Biochemist: Which surface does the binder cover on our target, an SseB protein N-terminal domain-containing protein from Janthinobacterium?

The target sequence is MTATPVLTPLKSAFQQSRAENNIELILPELLAAQLHVVIGGQSEQIDLFLVPSPNPERRCVTVAEDPAFLAGIAFPNIPVTGAQLLASIPAEIEVVILHGDGANYLTREQLAWFRRMLAPAA

The starting design, an 88-residue minibinder, is MAELTREEFERLARLVREHFGAEIERNPRSENPHEFVAKLPPGMSERDAAKLILYLAGFGISPHFGEDAEGGRAIIFEVALTEDRFRR

Predicted structure:
Amino acid sequence: MTATPVLTPLKSAFQQSRAENNIELILPELLAAQLHVVIGGQSEQIDLFLVPSPNPERRCVTVAEDPAFLAGIAFPNIPVTGAQLLASIPAEIEVVILHGDGANYLTREQLAWFRRMLAPAA
Amino acid sequence: MAELTREEFERLARLVREHFGAEIERNPRSENPHEFVAKLPPGMSERDAAKLILYLAGFGISPHFGEDAEGGRAIIFEVALTEDRFRR
């Protein structure tokens, strides 16, 4: 089953970020987005389904705004906001966002920068 | 369709072998010159096969399960190689 890709605010923010060389454009749309996160199964704690990142020697979780883009994977997914995702995944874990017709990748360094931007200033 | 230079594709194939033990080759039986097959090692778990699908998807590839020429489990995908600009 193939989902029909659409240009969402988050996907558009990635495109604009590359065009302007400015990752700040991503953050508001990331925080507001609903992301379906692939998990390995249930227990008292959610078991993240970790795969190698595109950048070698690192690991990532895989997410999608539309769970149809995760169809055919024999593992469940759960919805979270981007804000919840940033708060909940370990600092060394990267993120891959699937859009149906492509993917966007958030490195460990970019995620760390986003977390610094969200920290209370005072 | 994902586009990769030849160098990027060779790096991807090396990483797939290293991380998953899967061999990528052009599908010799396909009329589509962009179609490739990642042959899954015998006994690969469902979990590891899912990881490989997601790994490839992270590069913008749209992989799916299928069979290699010998009937073994495989992941099928398409990639356009862009390095042949000089030869056009």

Structural biologist: It covers a mostly nonpolar patch of strands and loops. The target's strands supply V38, F49, V51, P52, T62 and L98, and its loops add P54, I73 and F75. The binder lays its second helix across this patch, while H19 and F20 from its first helix meet target P52. All the structures and outcomes here are computed, so they are plausible but unconfirmed by measurement.

Biochemist: Each round modifies the template, the best design so far. Suppose we introduce L to I at position 54 and Y to F at position 55. What happens to binding?

Structural biologist: Predicted binding falls sharply. Binder L54 normally nestles among target V38, F49, V51, T62 and I73, and Y55 rests on target P52. The variant has no reliable placement on the target. Isoleucine branches closer to the backbone and phenylalanine lacks the hydroxyl, but either change could be responsible.

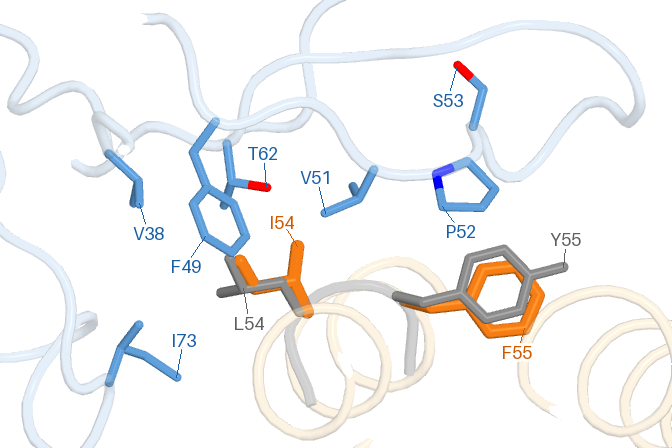
L to I at 54 and Y to F at 55 on the template's pose, with old side chains gray, new ones orange and target residues, including V38, F49 and P52, blue. Each close-up shows one of several predicted models, with close polar atoms joined by dashes; the text counts only contacts that most of the models share.

Biochemist: With R to E at position 47 and L to I at position 54, would you call the binder stronger or weaker?

Structural biologist: Much weaker, by prediction, with no dependable pose. Binder R47 forms a salt bridge with target D47 and lies against F49 and F75. Glutamate would face that aspartate with a like charge, though the isoleucine could also be at fault.

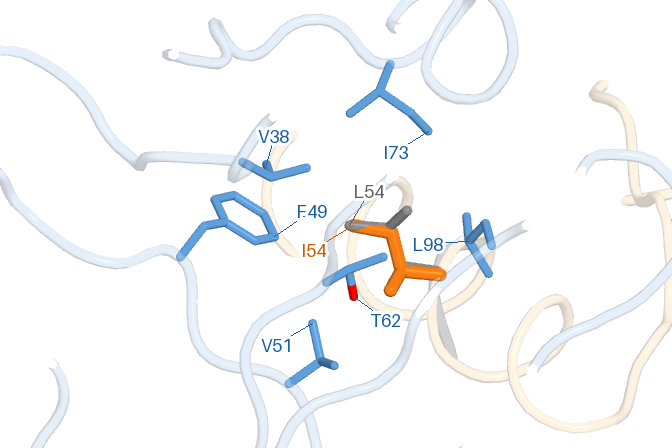
L to I at 54 on the template's pose, among target V38, F49, V51, T62 and I73.

Biochemist: Might a variant with E to D at position 46 and R to Q at position 47 bind more poorly?

Structural biologist: Yes, far poorer binding is expected, and its position is uncertain. Binder E46 touches target A74, which the shorter aspartate may not reach, and glutamine cannot keep the salt bridge to target D47. I can't separate the two effects.

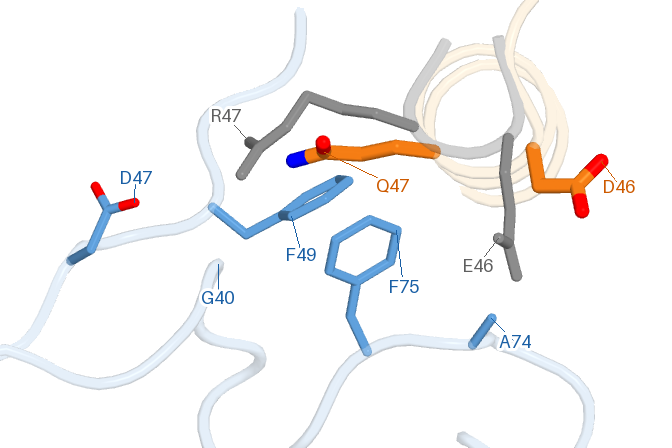
E to D at 46 and R to Q at 47 on the template's pose, near target D47, F49, A74 and F75.

Biochemist: True or false: E to K at position 46 would cost the binder some binding.

Structural biologist: True, the predicted loss is large. The glutamate's contact with target A74 gives way to a lysine that only grazes F75, and binder H19 loses target P52. The charge reversal may shift the whole binder, but these contacts don't fully explain so large a drop.

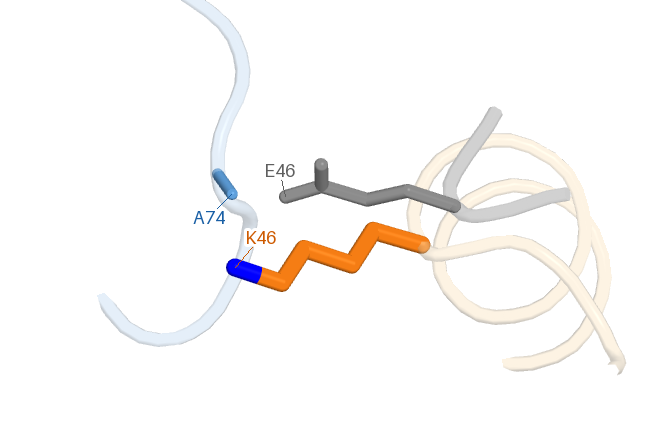
E to K at 46, beside target A74.

Biochemist: What happens with Y to I at position 55 and F to Y at position 59?

Structural biologist: Modelled binding drops steeply, and no clear binding arrangement emerges. The template's Y55 and F59 lie against target P52 and P54, respectively, and aromatic faces generally suit proline rings. This pair removes one ring and adds a polar group to the other, so either might do the damage.

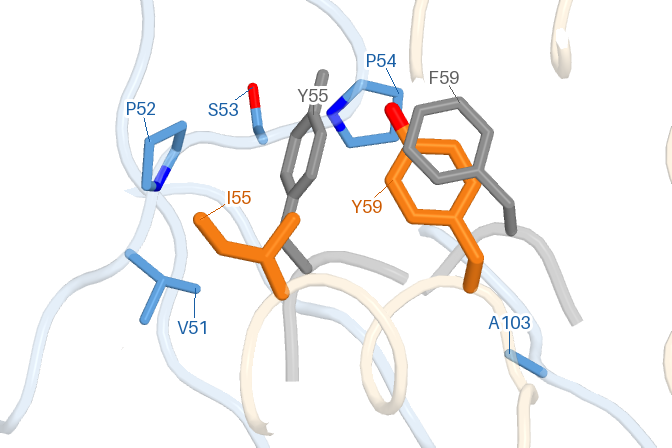
Y to I at 55 and F to Y at 59, near target P52, S53 and P54.

Biochemist: Would L to K at position 54 make a stronger or weaker binder?

Structural biologist: A far weaker one is predicted, without a credible pose. The leucine sits in the middle of the nonpolar patch, against target V38, F49, V51 and I73. Lysine would probably have to bury its charge there with no partner to compensate.

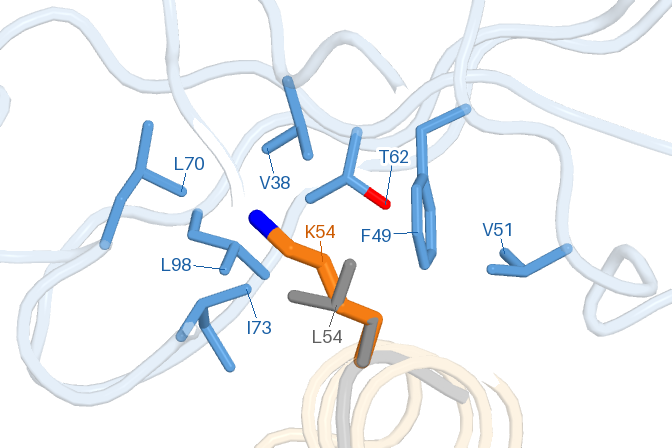
L to K at 54 on the template's pose, among target V38, F49, V51, T62 and I73.

Biochemist: Might H to W at position 19, with L to G at position 54, bind more poorly?

Structural biologist: Yes, much more poorly in the prediction, which cannot place the binder with confidence. Glycine would empty the space that the leucine fills and tends to loosen helices. Tryptophan also brings extra bulk to where the histidine meets target P52, and its share is unknown.

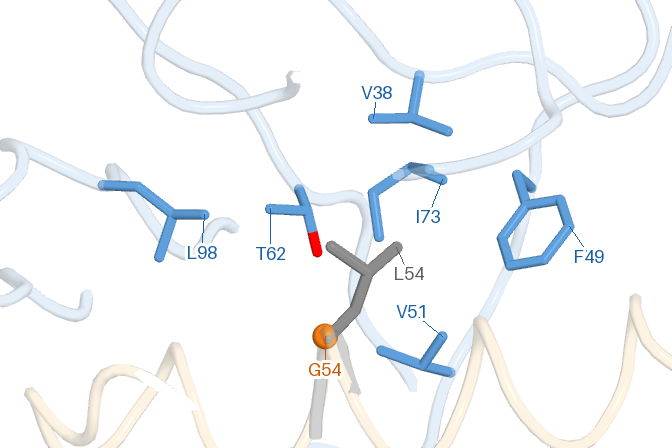
L to G at 54 on the template's pose, facing target V38, F49, V51 and I73.

Biochemist: True or false: Y to K at position 55 would cost binding.

Structural biologist: True, a great deal is expected to go, along with any well-defined pose. Tyrosine offers target P52 a broad, flat face. A flexible, charged chain is presumably a poor replacement.

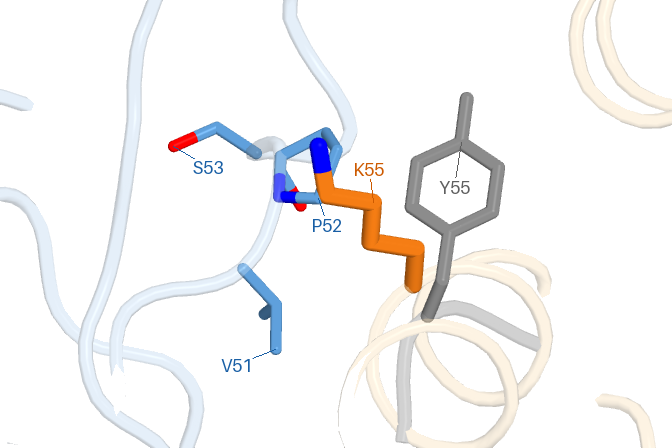
Y to K at 55 on the template's pose, near target V51, P52 and S53.

Biochemist: Suppose we introduce K to F at position 51. What happens?

Structural biologist: Computed binding decreases greatly, and the placement becomes unreliable. Binder K51 lies along target F49 and V51, so a nonpolar ring might seem suitable. But lysine can lend its slender hydrocarbon stem while keeping its charge in water, and a rigid ring may not fit the same space.

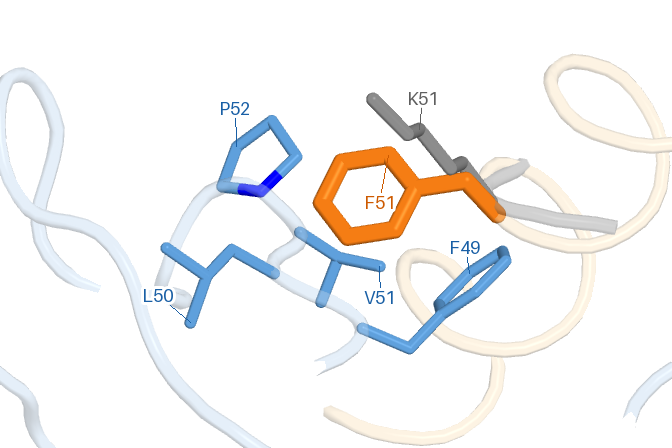
K to F at 51 on the template's pose, near target F49, L50, V51 and P52.

Biochemist: Is the binder stronger or weaker with G to L at position 58 and F to W at position 59?

Structural biologist: Far weaker, as modelled, with no convincing pose. Binder G58 just brushes target P54, V96, L98 and A103, while F59 rests on P54. Enlarging both neighbours may overcrowd that corner, though I can't assign the loss to either.

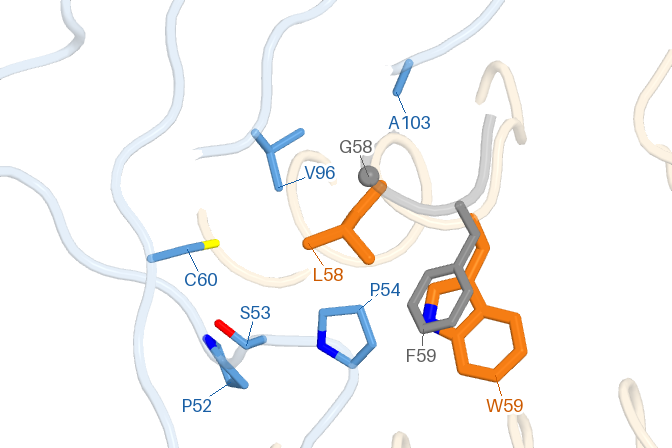
G to L at 58 and F to W at 59, near target P54, V96 and A103.

Biochemist: Might E to N at position 46, with K to F at position 51, bind more poorly?

Structural biologist: Yes, considerably poorer binding is expected, and the binder has no settled position. The template's contacts here are target A74 for E46, and F49 and V51 for K51. The phenylalanine is very damaging alone, so all we learn about asparagine is that it provides no rescue.

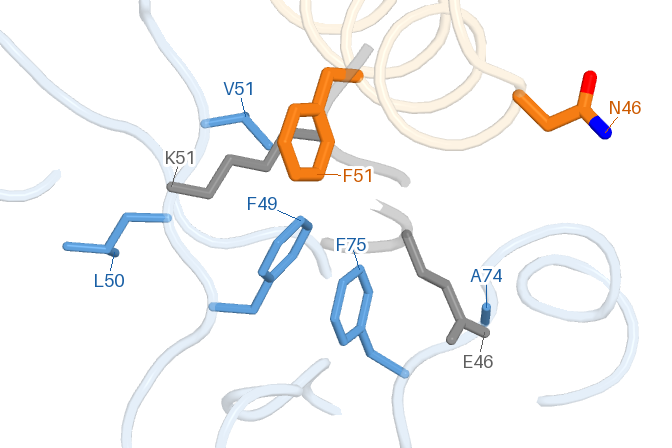
E to N at 46 and K to F at 51, near target F49, V51, A74 and F75.

Biochemist: True or false: E to D at position 8, with H to Y at position 19, would cost binding.

Structural biologist: False, predicted binding improves, and this becomes the template. Binder position 8 has no consistent target contact with either residue. Tyrosine at 19 keeps the histidine's contact with target P52, and its larger ring may cover the proline better. That is a plausible explanation, but this round cannot divide the credit.

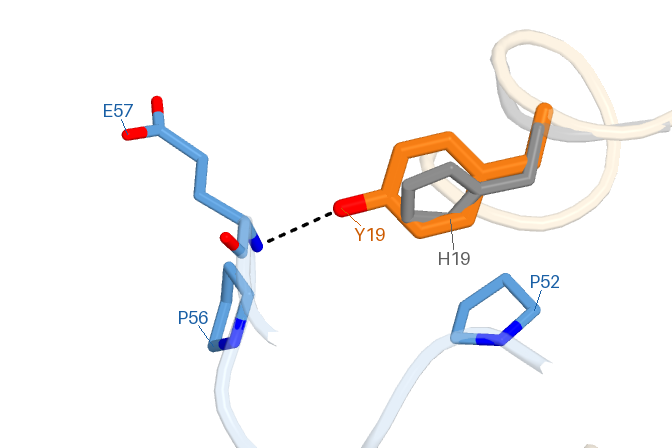
H to Y at 19, near target P52, P56 and E57.

Biochemist: On that template, what happens with Y to H at position 55?

Structural biologist: Binding is predicted to fall a long way, with no trustworthy pose. Histidine retains a ring to offer target P52, but it is smaller and more polar than the tyrosine. Being aromatic is apparently not enough here.

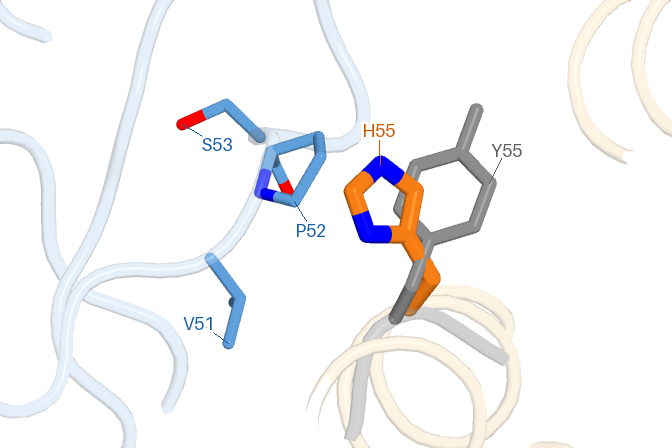
Y to H at 55 on the template's pose, near target V51, P52 and S53.

Biochemist: Would Y to F at position 19 be stronger or weaker?

Structural biologist: Much weaker, according to the prediction. The ring leaves target P52 for P56, which binder L15 now touches too. Only the hydroxyl is removed, so it may help hold the ring in place. Histidine, which also has a polar group, likewise sits on P52 in the starting design.

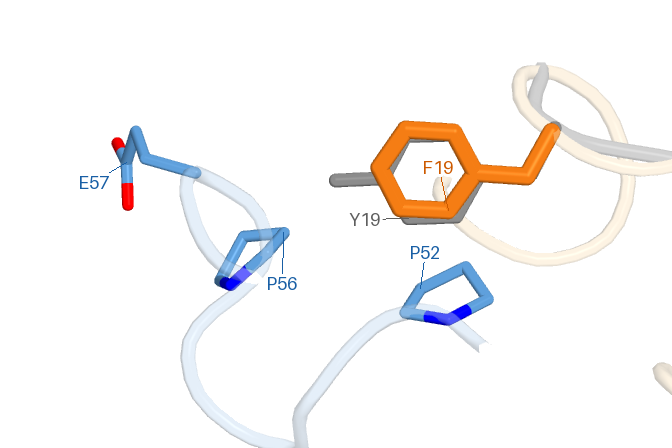
Y to F at 19, near target P52, P56 and E57.

Biochemist: Might A to P at position 50, with Y to F at position 55, bind more poorly?

Structural biologist: Yes, it should bind far more poorly, and its pose is unresolved. Binder A50 fits against target F49 and F75, and proline there would probably distort the second helix. Position 55, beside target P52, also loses its hydroxyl, whose separate importance remains unknown.

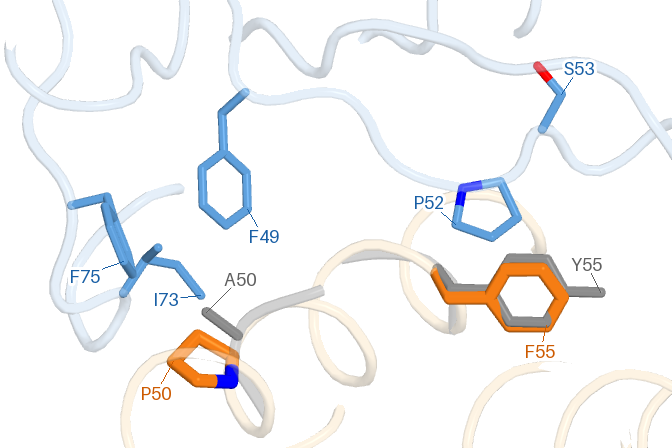
A to P at 50 and Y to F at 55 on the template's pose, near target F49, P52 and F75.

Biochemist: True or false: G to S at position 58 would cost binding.

Structural biologist: False, it gains binding in the prediction and joins D8 and Y19 in the template. Where glycine only skims the surface, serine makes firm contact with target P54 and V96. A small side chain seems to fill the gap without crowding it.

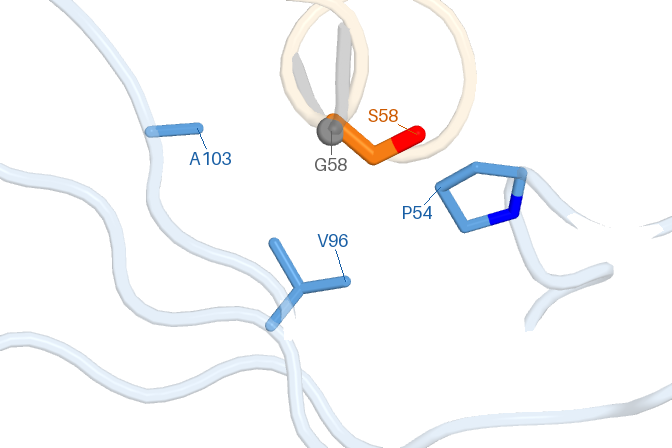
G to S at 58, near target P54, V96 and A103.

Biochemist: Suppose we introduce F to M at position 20 and E to R at position 46. What happens?

Structural biologist: Expected binding decreases markedly, leaving no reliable pose. Methionine removes the ring that binder F20 sets against target P52. E46 only grazes target F75 in this template, but arginine reverses its charge, as the unfavorable lysine does. Both could contribute.

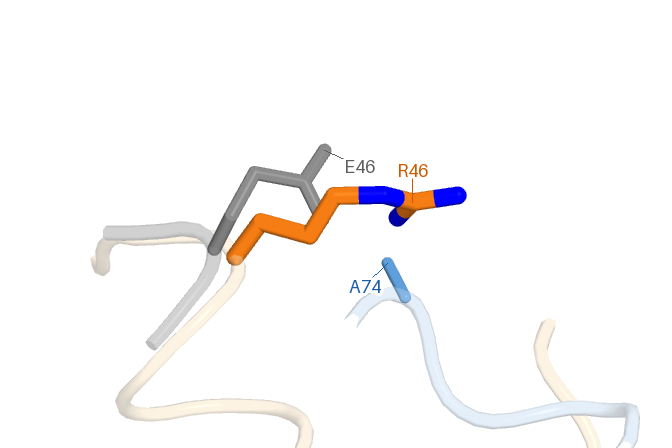
E to R at 46 on the template's pose, beside target A74.

Biochemist: Would Y to A at position 55 be stronger or weaker?

Structural biologist: Weaker, although the predicted loss is milder than with lysine or histidine. Alanine scarcely reaches target P52. Binder L15 gains contacts with target P52 and P56, and Y19 forms a hydrogen bond to the backbone of P56, which may partly compensate. A gap here appears less disruptive than an ill-suited polar side chain.

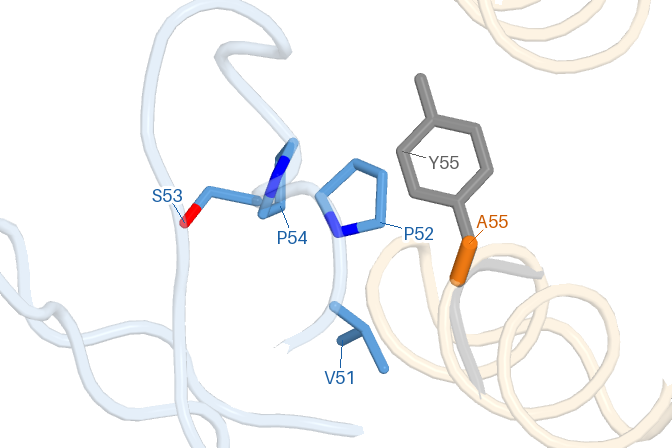
Y to A at 55, near target V51, P52, S53 and P54.

Biochemist: Which design comes out best overall?

Structural biologist: The one carrying E to D at position 8, H to Y at position 19 and G to S at position 58. It is predicted to bind far better than the starting design, with a confidently modelled interface. Its Y19 both rests on target P52 and forms a hydrogen bond to the backbone of target E57. Its R47 still lies against target F49 and F75, though the salt bridge no longer appears.

Its sequence is MAELTREDFERLARLVREYFGAEIERNPRSENPHEFVAKLPPGMSERDAAKLILYLASFGISPHFGEDAEGGRAIIFEVALTEDRFRR

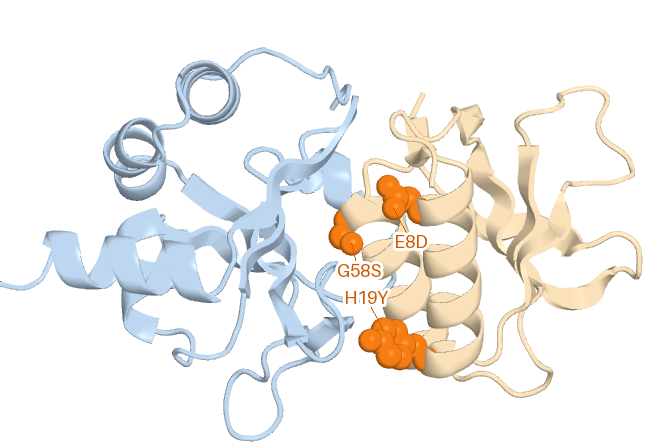
The whole final complex, with the target pale blue, the binder pale orange and the side chains that differ from the start as orange spheres.

Biochemist: So what does this target want from a binder?

Structural biologist: The predictions favor a second helix with leucine at 54, filling the nonpolar centre around target V38, F49, V51 and I73. Beside it, binder A50 and the long stems of R47 and K51 cover target F49, while I53 and A57 meet target I73 and L98. The target's prolines suit aromatic rings, with binder Y19, F20 and Y55 around P52 and F59 on P54. Tyrosine is favored over phenylalanine at 19, and a small serine over glycine at 58.

The predictions argue against lysine at 46 or 54, phenylalanine at 51, and lysine, histidine or alanine at 55. Replacing binder F20, R47, A50 or F59 also looks risky, though that evidence comes only from paired substitutions.